# Fitting a minibinder to Trypanosoma peroxin-14

Let's begin with an arginine. It sits in a loop of our target, peroxin-14 from Trypanosoma, and offers a partner both a positive charge and a long, greasy stem. Nearby, helices present a pair of phenylalanines among polar neighbours.

Here is the target: GAMAWPEESEKRKRVSSAVQFLHDSRVKITPAANKIQFLKSKGLTTEEVCEAFEKAGQTIPLDEIKKIMN

And here is our starting binder, 81 residues long: SEEARRRRLKARLRELIARAEELLAEGYAASEEDAAERREVVRNVKEAVRRPDTPLHSLQALVDFLEFLVRQMEERKAAAQ

Computed backbone of the complex, before any changes:
């Protein structure tokens, strides 16, 4: 619609901030467990974490993200 | 001002770096692999602090990340006592 729903706006903010973190982070360590745990602590869902890593060009298998998020 | 905020963020990062290094030396990472990863984070944060041109939003994100890592290690230390 012409207006973004509040939860979609908040999702976009969380994902955008996570992508900026992943890009601006001086740490490119694999596995990314500490980064995933940090993003979980910031309130991102598993889907949002996955999207952030994909958008940052650092794609991580969904199963790995699920394991760390649970 | 932006310059004052930059100084405050870098000062906070220096405090966090010092504490993280103490906790890592005492063995409060989750594993040796985790310790190596955290030392690399600390090295990269030191470089970001050293550079005059690190963006403010990057410095803020590094404060948030390093505070999280230090808190985890502080919690492990508290649990061991």
């Amino acid at each position: 619609g012409a207006m973004a729903w509040p939860e979609e706006s908040e999702k976009r903010k969380r994902v955008s901030s996570a992508v900026q973190f992943l890009h601006d982070s001086r740490v490119k360590i694999t596995p990314a467990a500490n980064k995933i745990q940090f993003l979980k602590s910031k309130g991102l869902t598993t889907e949002e974490v996955c999207e952030a890593f994909e958008k940052a060009g650092q794609t991580i298998p969904l199963d790995e993200i699920k394991k760390i998020m649970n | 001002s932006e310059e004052a905020r930059r100084r405050r963020l870098k000062a906070r990062l220096r405090e966090l770096i010092a504490r993280a290094e103490e906790l890592l030396a005492e063995g409060y990472a989750a594993s040796e692999e985790d310790a190596a990863e955290r030392r690399e984070v600390v090295r990269n944060v030191k470089e970001a602090v050293r550079r005059p041109d690190t963006p403010l939003h990057s410095l803020q994100a590094l404060v948030d990340f390093l505070e999280f890592l230090v808190r985890q290690m502080e919690e492990r230390k508290a649990a061991a006592q």

That arginine is the target's R26, and the phenylalanines are its F21 and F38. The binder's second helix runs past R26, while its third covers the phenylalanines. Every structure and every change in binding you'll meet is computed, not measured. We compare each candidate with the working design, the best one so far.

## 1. A61->I

Set against the starting binder, the A61->I candidate is predicted to bind better. In the binder's third helix, alanine only grazes the target's F21, whereas isoleucine settles against the ring, probably filling spare hydrophobic space. Elsewhere, the binder's S58 gains a hydrogen bond to the target's R26, and its R51 no longer crowds that like charge, though its R38 loses a hydrogen bond to the target's N34. We carry I61 forward.

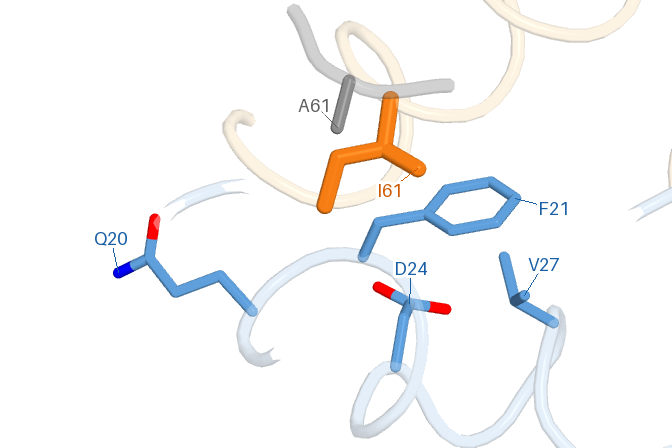
A61->I beside the target's Q20, F21, D24 and V27, with the old side chain gray, the new one orange and target residues blue. The close-ups each come from a single predicted structure, whose polar contacts are dashed; the text follows the consensus of the predictions, so the two can differ.

## 2. F65->D

F65->D is one to drop, with far worse predicted binding. This third-helix phenylalanine lies against the target's F21, T30, N34, K35 and F38. With aspartate, the model cannot place the binder reliably. Burying a carboxylate beside aromatic rings, away from water, is probably too costly.

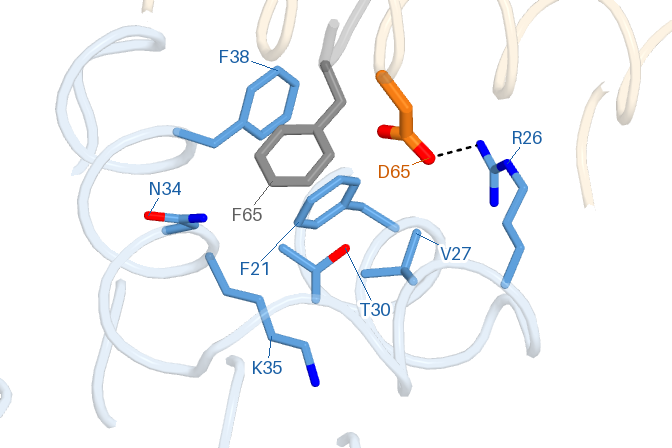
F65->D with the target's F21, T30, N34, K35 and F38.

## 3. F68->N and L69->P

Following F68->N and L69->P, computed affinity falls steeply. Before the swaps, the binder's F68 covers the target's Q37, F38 and S41, and its L69 rests on the target's N34. Afterwards, no dependable arrangement emerges. Asparagine gives up a broad nonpolar face and proline can disrupt the third helix, so either could be responsible.

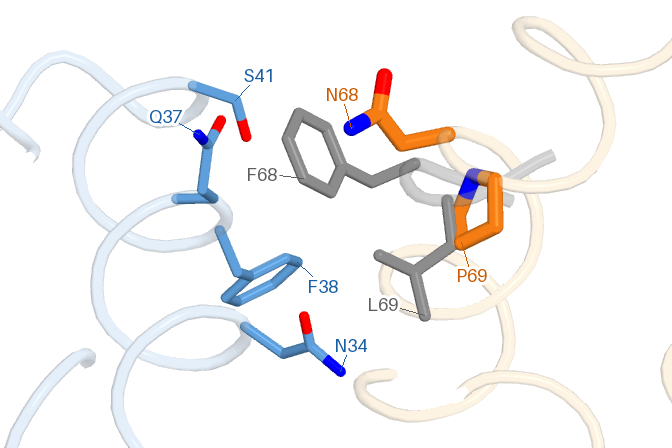
F68->N and L69->P near the target's N34, Q37, F38 and S41.

## 4. T54->W

The sequence containing T54->W is predicted to bind more loosely. In the binder's loop, threonine just brushes the target's R26, and tryptophan lies against it. That sounds attractive, but the binder's A48 and S58 both lose hold of R26, and its R51 comes near that positive charge again. The ring seems to cost more than it brings, so we keep threonine.

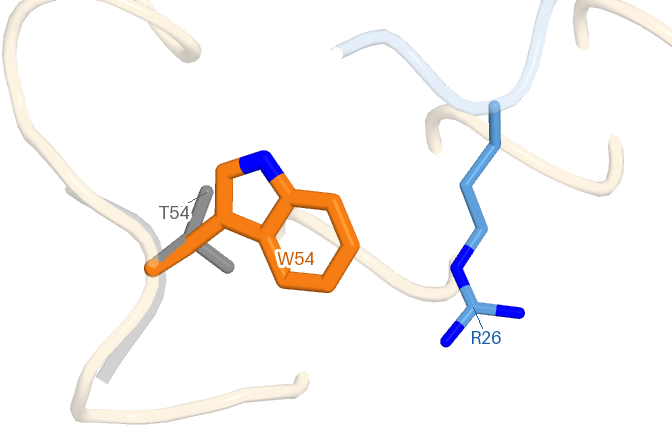
T54->W beside the target's R26, with the old binder laid onto the new pose.

## 5. N44->W and Q72->T

If we make N44->W and Q72->T, binding is expected to be much poorer. The binder's N44, in the second helix, rests against the target's I29, while its Q72, in the third, skims the target's Q37. The candidate has no trustworthy placement. Tryptophan may be too bulky beside the target's loop, but we cannot separate the two swaps.

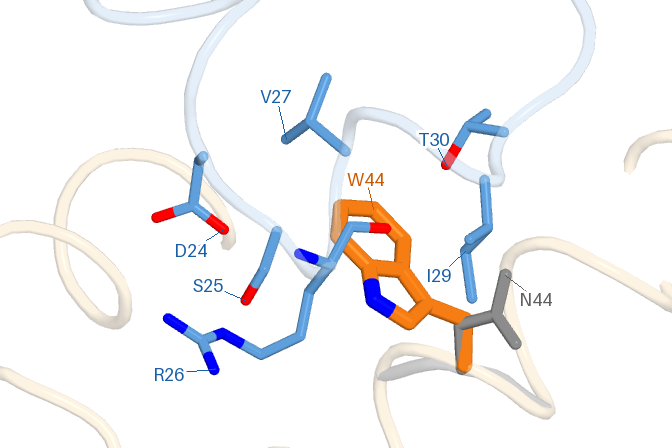
N44->W near the target's R26, V27 and I29, with the candidate laid onto the earlier design's pose.

## 6. S58->R

The S58->R candidate binds worse in the prediction. The binder's serine, early in the third helix, hydrogen-bonds to the target's D24 and R26. Arginine leans on D24 and bonds to its backbone, but forms no salt bridge and gives up the bond to R26. The binder's A48 loses touch with R26 too. A long cation probably makes a poor neighbour for the target's own arginine.

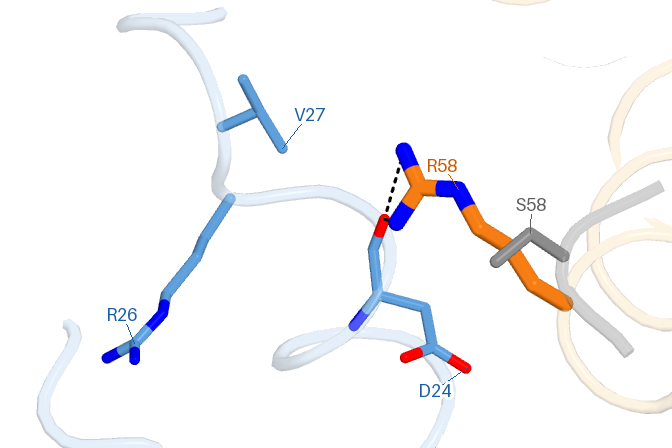
S58->R with the target's D24, R26 and V27.

## 7. R51->E and F65->V

Compared with the working design, the candidate with R51->E and F65->V shows far superior predicted binding. In the binder's loop, R51 has no lasting target contact, while glutamate forms a salt bridge with the target's R26. The binder's E47 also pairs with R26, and its N44 hydrogen-bonds to it, although its S58 lets go.

At binder position 65, valine keeps the target's F21 and F38 and relinquishes T30, N34 and K35. Better charge matching and a more compact hydrophobic fit are both plausible, and neither swap can claim the credit alone. Both go forward.

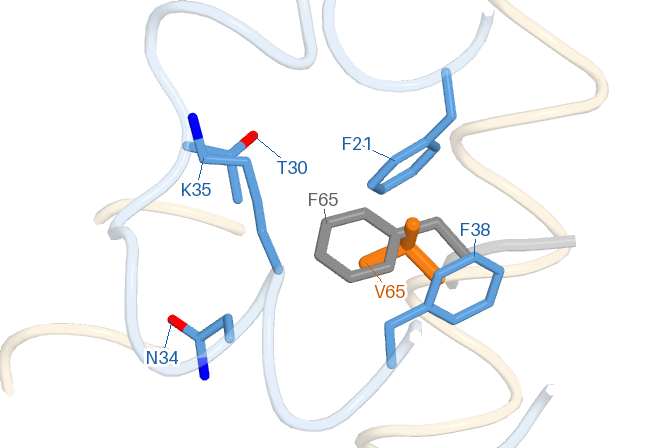
F65->V with the target's F21, T30, N34, K35 and F38.

## 8. V41->P

We drop V41->P, whose computed binding is far worse. The binder's valine makes only glancing contact with the target's T30, P31 and N34, yet with proline the complex becomes uncertain. Proline lacks the backbone hydrogen a helix needs, so the likely trouble is distortion of the second helix.

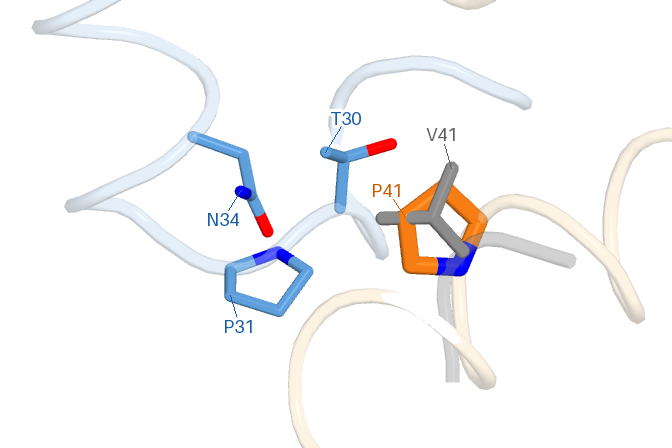
V41->P near the target's T30, P31 and N34.

## 9. R38->E

Predicted affinity decreases sharply after R38->E. This second-helix arginine hardly reaches the target's N34 and Q37, but with glutamate the model finds no convincing fit. Those faint contacts don't explain the loss. The charge reversal might upset the binder's own acid-rich helix.

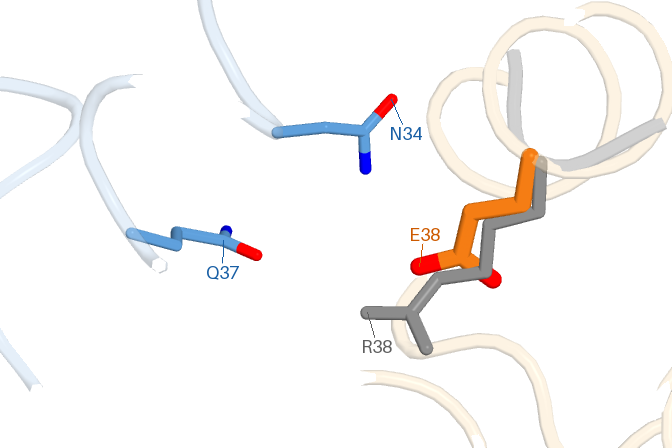
R38->E near the target's N34 and Q37, with the candidate laid onto the earlier design's pose.

## 10. E37->F

The sequence carrying E37->F is modelled as binding much more loosely. The binder's glutamate, in the second helix, lies against the target's P31. Aromatic rings often sit well on proline, yet this candidate has no reliable position on the target, and the contacts don't tell us why.

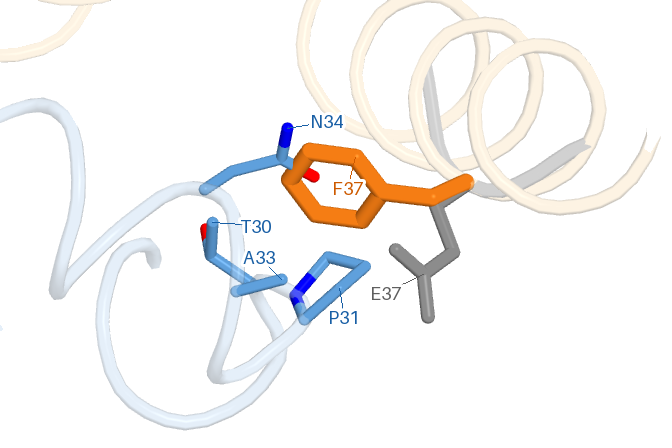
E37->F near the target's T30, P31, A33 and N34, with the candidate laid onto the earlier design's pose.

## 11. V65->H and Q72->K

Make V65->H and Q72->K together, and we can expect far poorer binding. The binder's V65 nestles against the target's F21 and F38, and its Q72 lightly meets the target's Q37. After the swaps, the docking is unresolved. A polar histidine may suit those rings badly, echoing the aspartate, though the lysine could contribute.

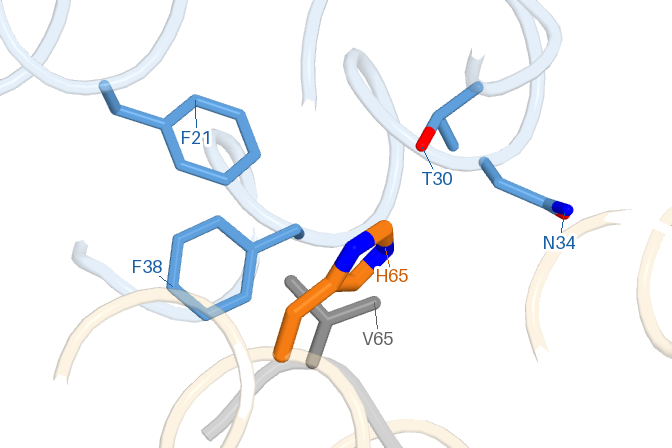
V65->H with the target's F21, T30, N34 and F38.

## 12. L69->F

The L69->F candidate is predicted to bind far worse. Both side chains rest on the target's N34, so the ring finds no new partner. Meanwhile the binder's E40 leaves the target's P31, and its N44 loses the hydrogen bond to the target's R26. Extra bulk on the third helix may be nudging the second out of place.

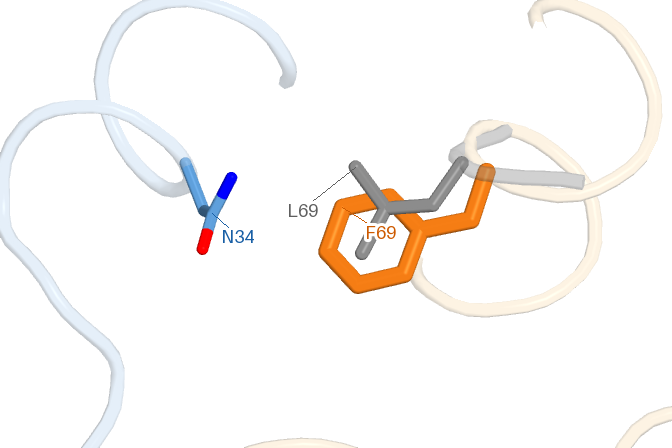
L69->F beside the target's N34.

## 13. E37->M and V41->E

Against the working design, the pair E37->M and V41->E proves far inferior in computed binding. The binder's methionine keeps the target's P31 and adds A33, plus a backbone hydrogen bond to N34. Its new glutamate turns a faint touch on the target's T30 into a hydrogen bond. However, the binder's N44 loses its bond to the target's R26. Partly burying E41 might outweigh the gains, but neither swap is tested alone.

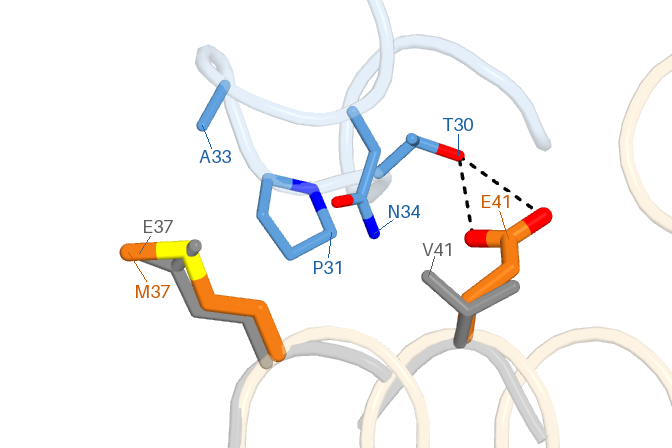
E37->M and V41->E with the target's T30, P31, A33 and N34.

## 14. L69->A

L69->A is another to drop, with far weaker binding predicted. Alanine falls short of the target's N34, and a hydrogen bond gained between the binder's Q72 and the target's Q37 does not compensate. Since phenylalanine also fares badly, leucine seems to be the size that fits, perhaps supporting the binder's own helices as well.

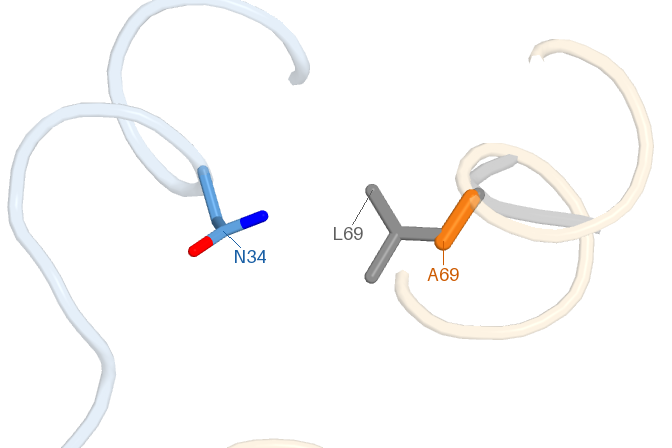
L69->A beside the target's N34.

## 15. A48->S

With A48->S, modelled affinity drops a long way. Late in the binder's second helix, alanine sits against the target's R26. Serine hydrogen-bonds to that arginine, but the binder's N44 loses its own bond to it and E47 loses its salt bridge. One added hydroxyl appears to unsettle a better arrangement.

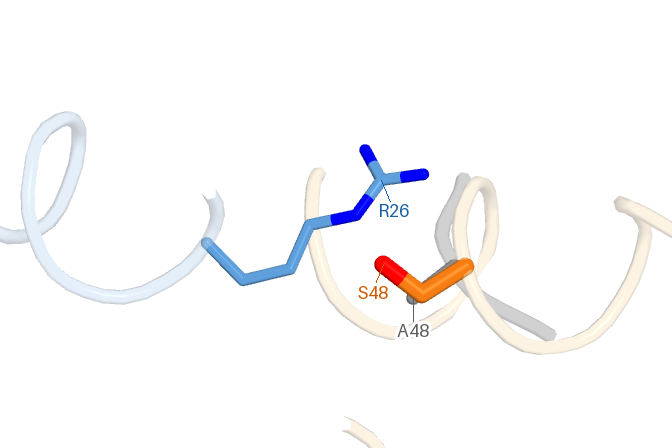
A48->S beside the target's R26.

## 16. A48->Q

The sequence with A48->Q is predicted to hold the target far more loosely. Where alanine meets the target's R26, the longer, polar glutamine leaves us without a credible complex. Taken with serine, this suggests that binder position 48 needs to be small and nonpolar.

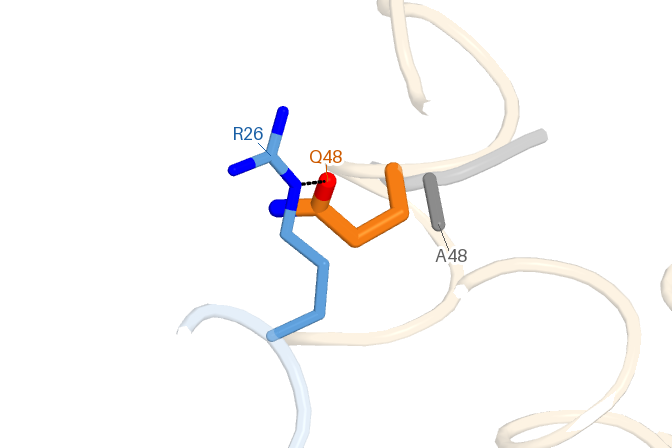
A48->Q beside the target's R26.

## 17. E37->W

If we make E37->W, binding is expected to improve. The binder's glutamate rests only on the target's P31, while tryptophan spreads across I29, T30, P31 and N34. The whole pose shifts. The binder's E40 moves from the target's P31 to I29, its V41 reaches the target's V27, and its I61 meets the target's Q20. Its N44 gives up contact with the target's I29 and a hydrogen bond to R26.

Remember that phenylalanine fares badly here, so aromatic character alone is not enough. The broader indole may support a seating that the smaller ring cannot. We carry W37 forward.

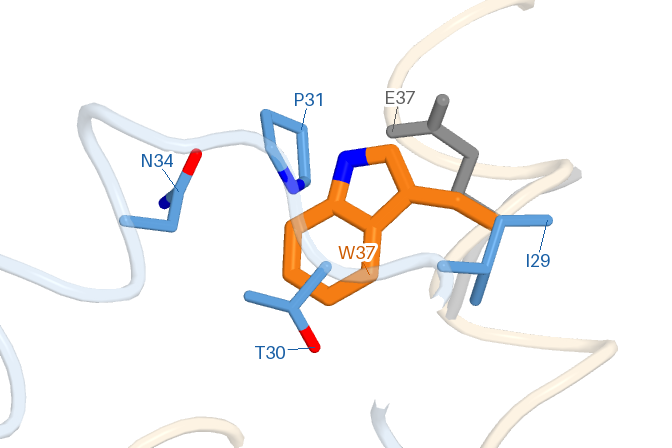
E37->W with the target's I29, T30, P31 and N34, with the old binder laid onto the new pose.

## 18. E51->L

The E51->L candidate is predicted to bind about as well. In the shifted pose, the binder's E51 only grazes the target's R26, and leucine makes no persistent target contact. The earlier salt bridge seems dispensable by this stage. With nothing gained, we keep glutamate.

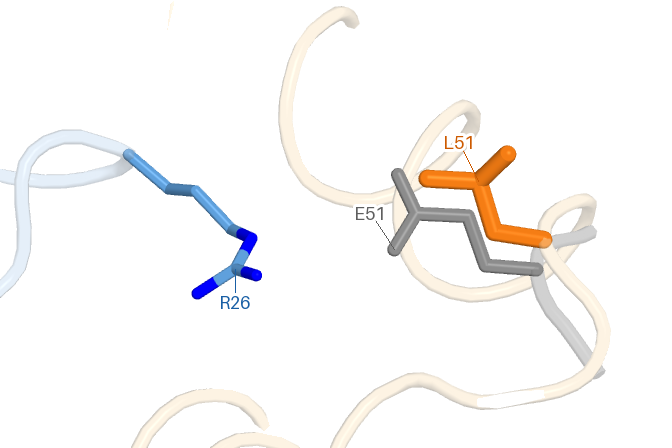
E51->L near the target's R26.

## What this target wants

The best design combines E37->W, R51->E, A61->I and F65->V. It is predicted to bind far better than the start, with a confidently modelled interface.

Here is its sequence: SEEARRRRLKARLRELIARAEELLAEGYAASEEDAAWRREVVRNVKEAVREPDTPLHSLQILVDVLEFLVRQMEERKAAAQ

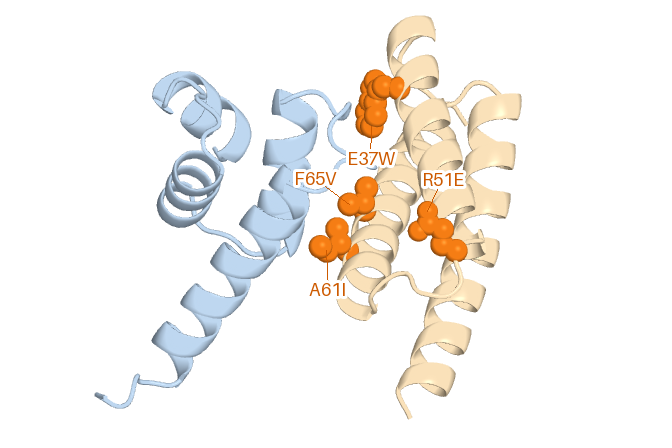
The final complex, with the target pale blue, the binder pale orange and side chains that differ from the start as orange spheres.

The predictions favor a nonpolar centre on the binder's third helix: I61 against the target's F21, V65 against F21, V27 and F38, and F68 over Q37, F38 and S41. At the rim, the binder's D64 forms a salt bridge with the target's K42, and its Q72 hydrogen-bonds to the target's Q37. Leucine remains the preferred size at binder position 69.

On the second helix, they favor the broad W37 over the target's I29 to P31 and N34, with the binder's V41 against the target's V27. Around the target's R26, they favor the binder's small A48, with L62 alongside and N44 bonding to the arginine's backbone. Binder position 51 accepts glutamate or leucine.

They argue against prolines in these helices, polar groups at binder positions 48 and 65, tryptophan at 54, arginine at 58 and glutamate at 38. And they ask us to look at the whole interface, because a new contact with the target's R26 can come at the price of several existing ones.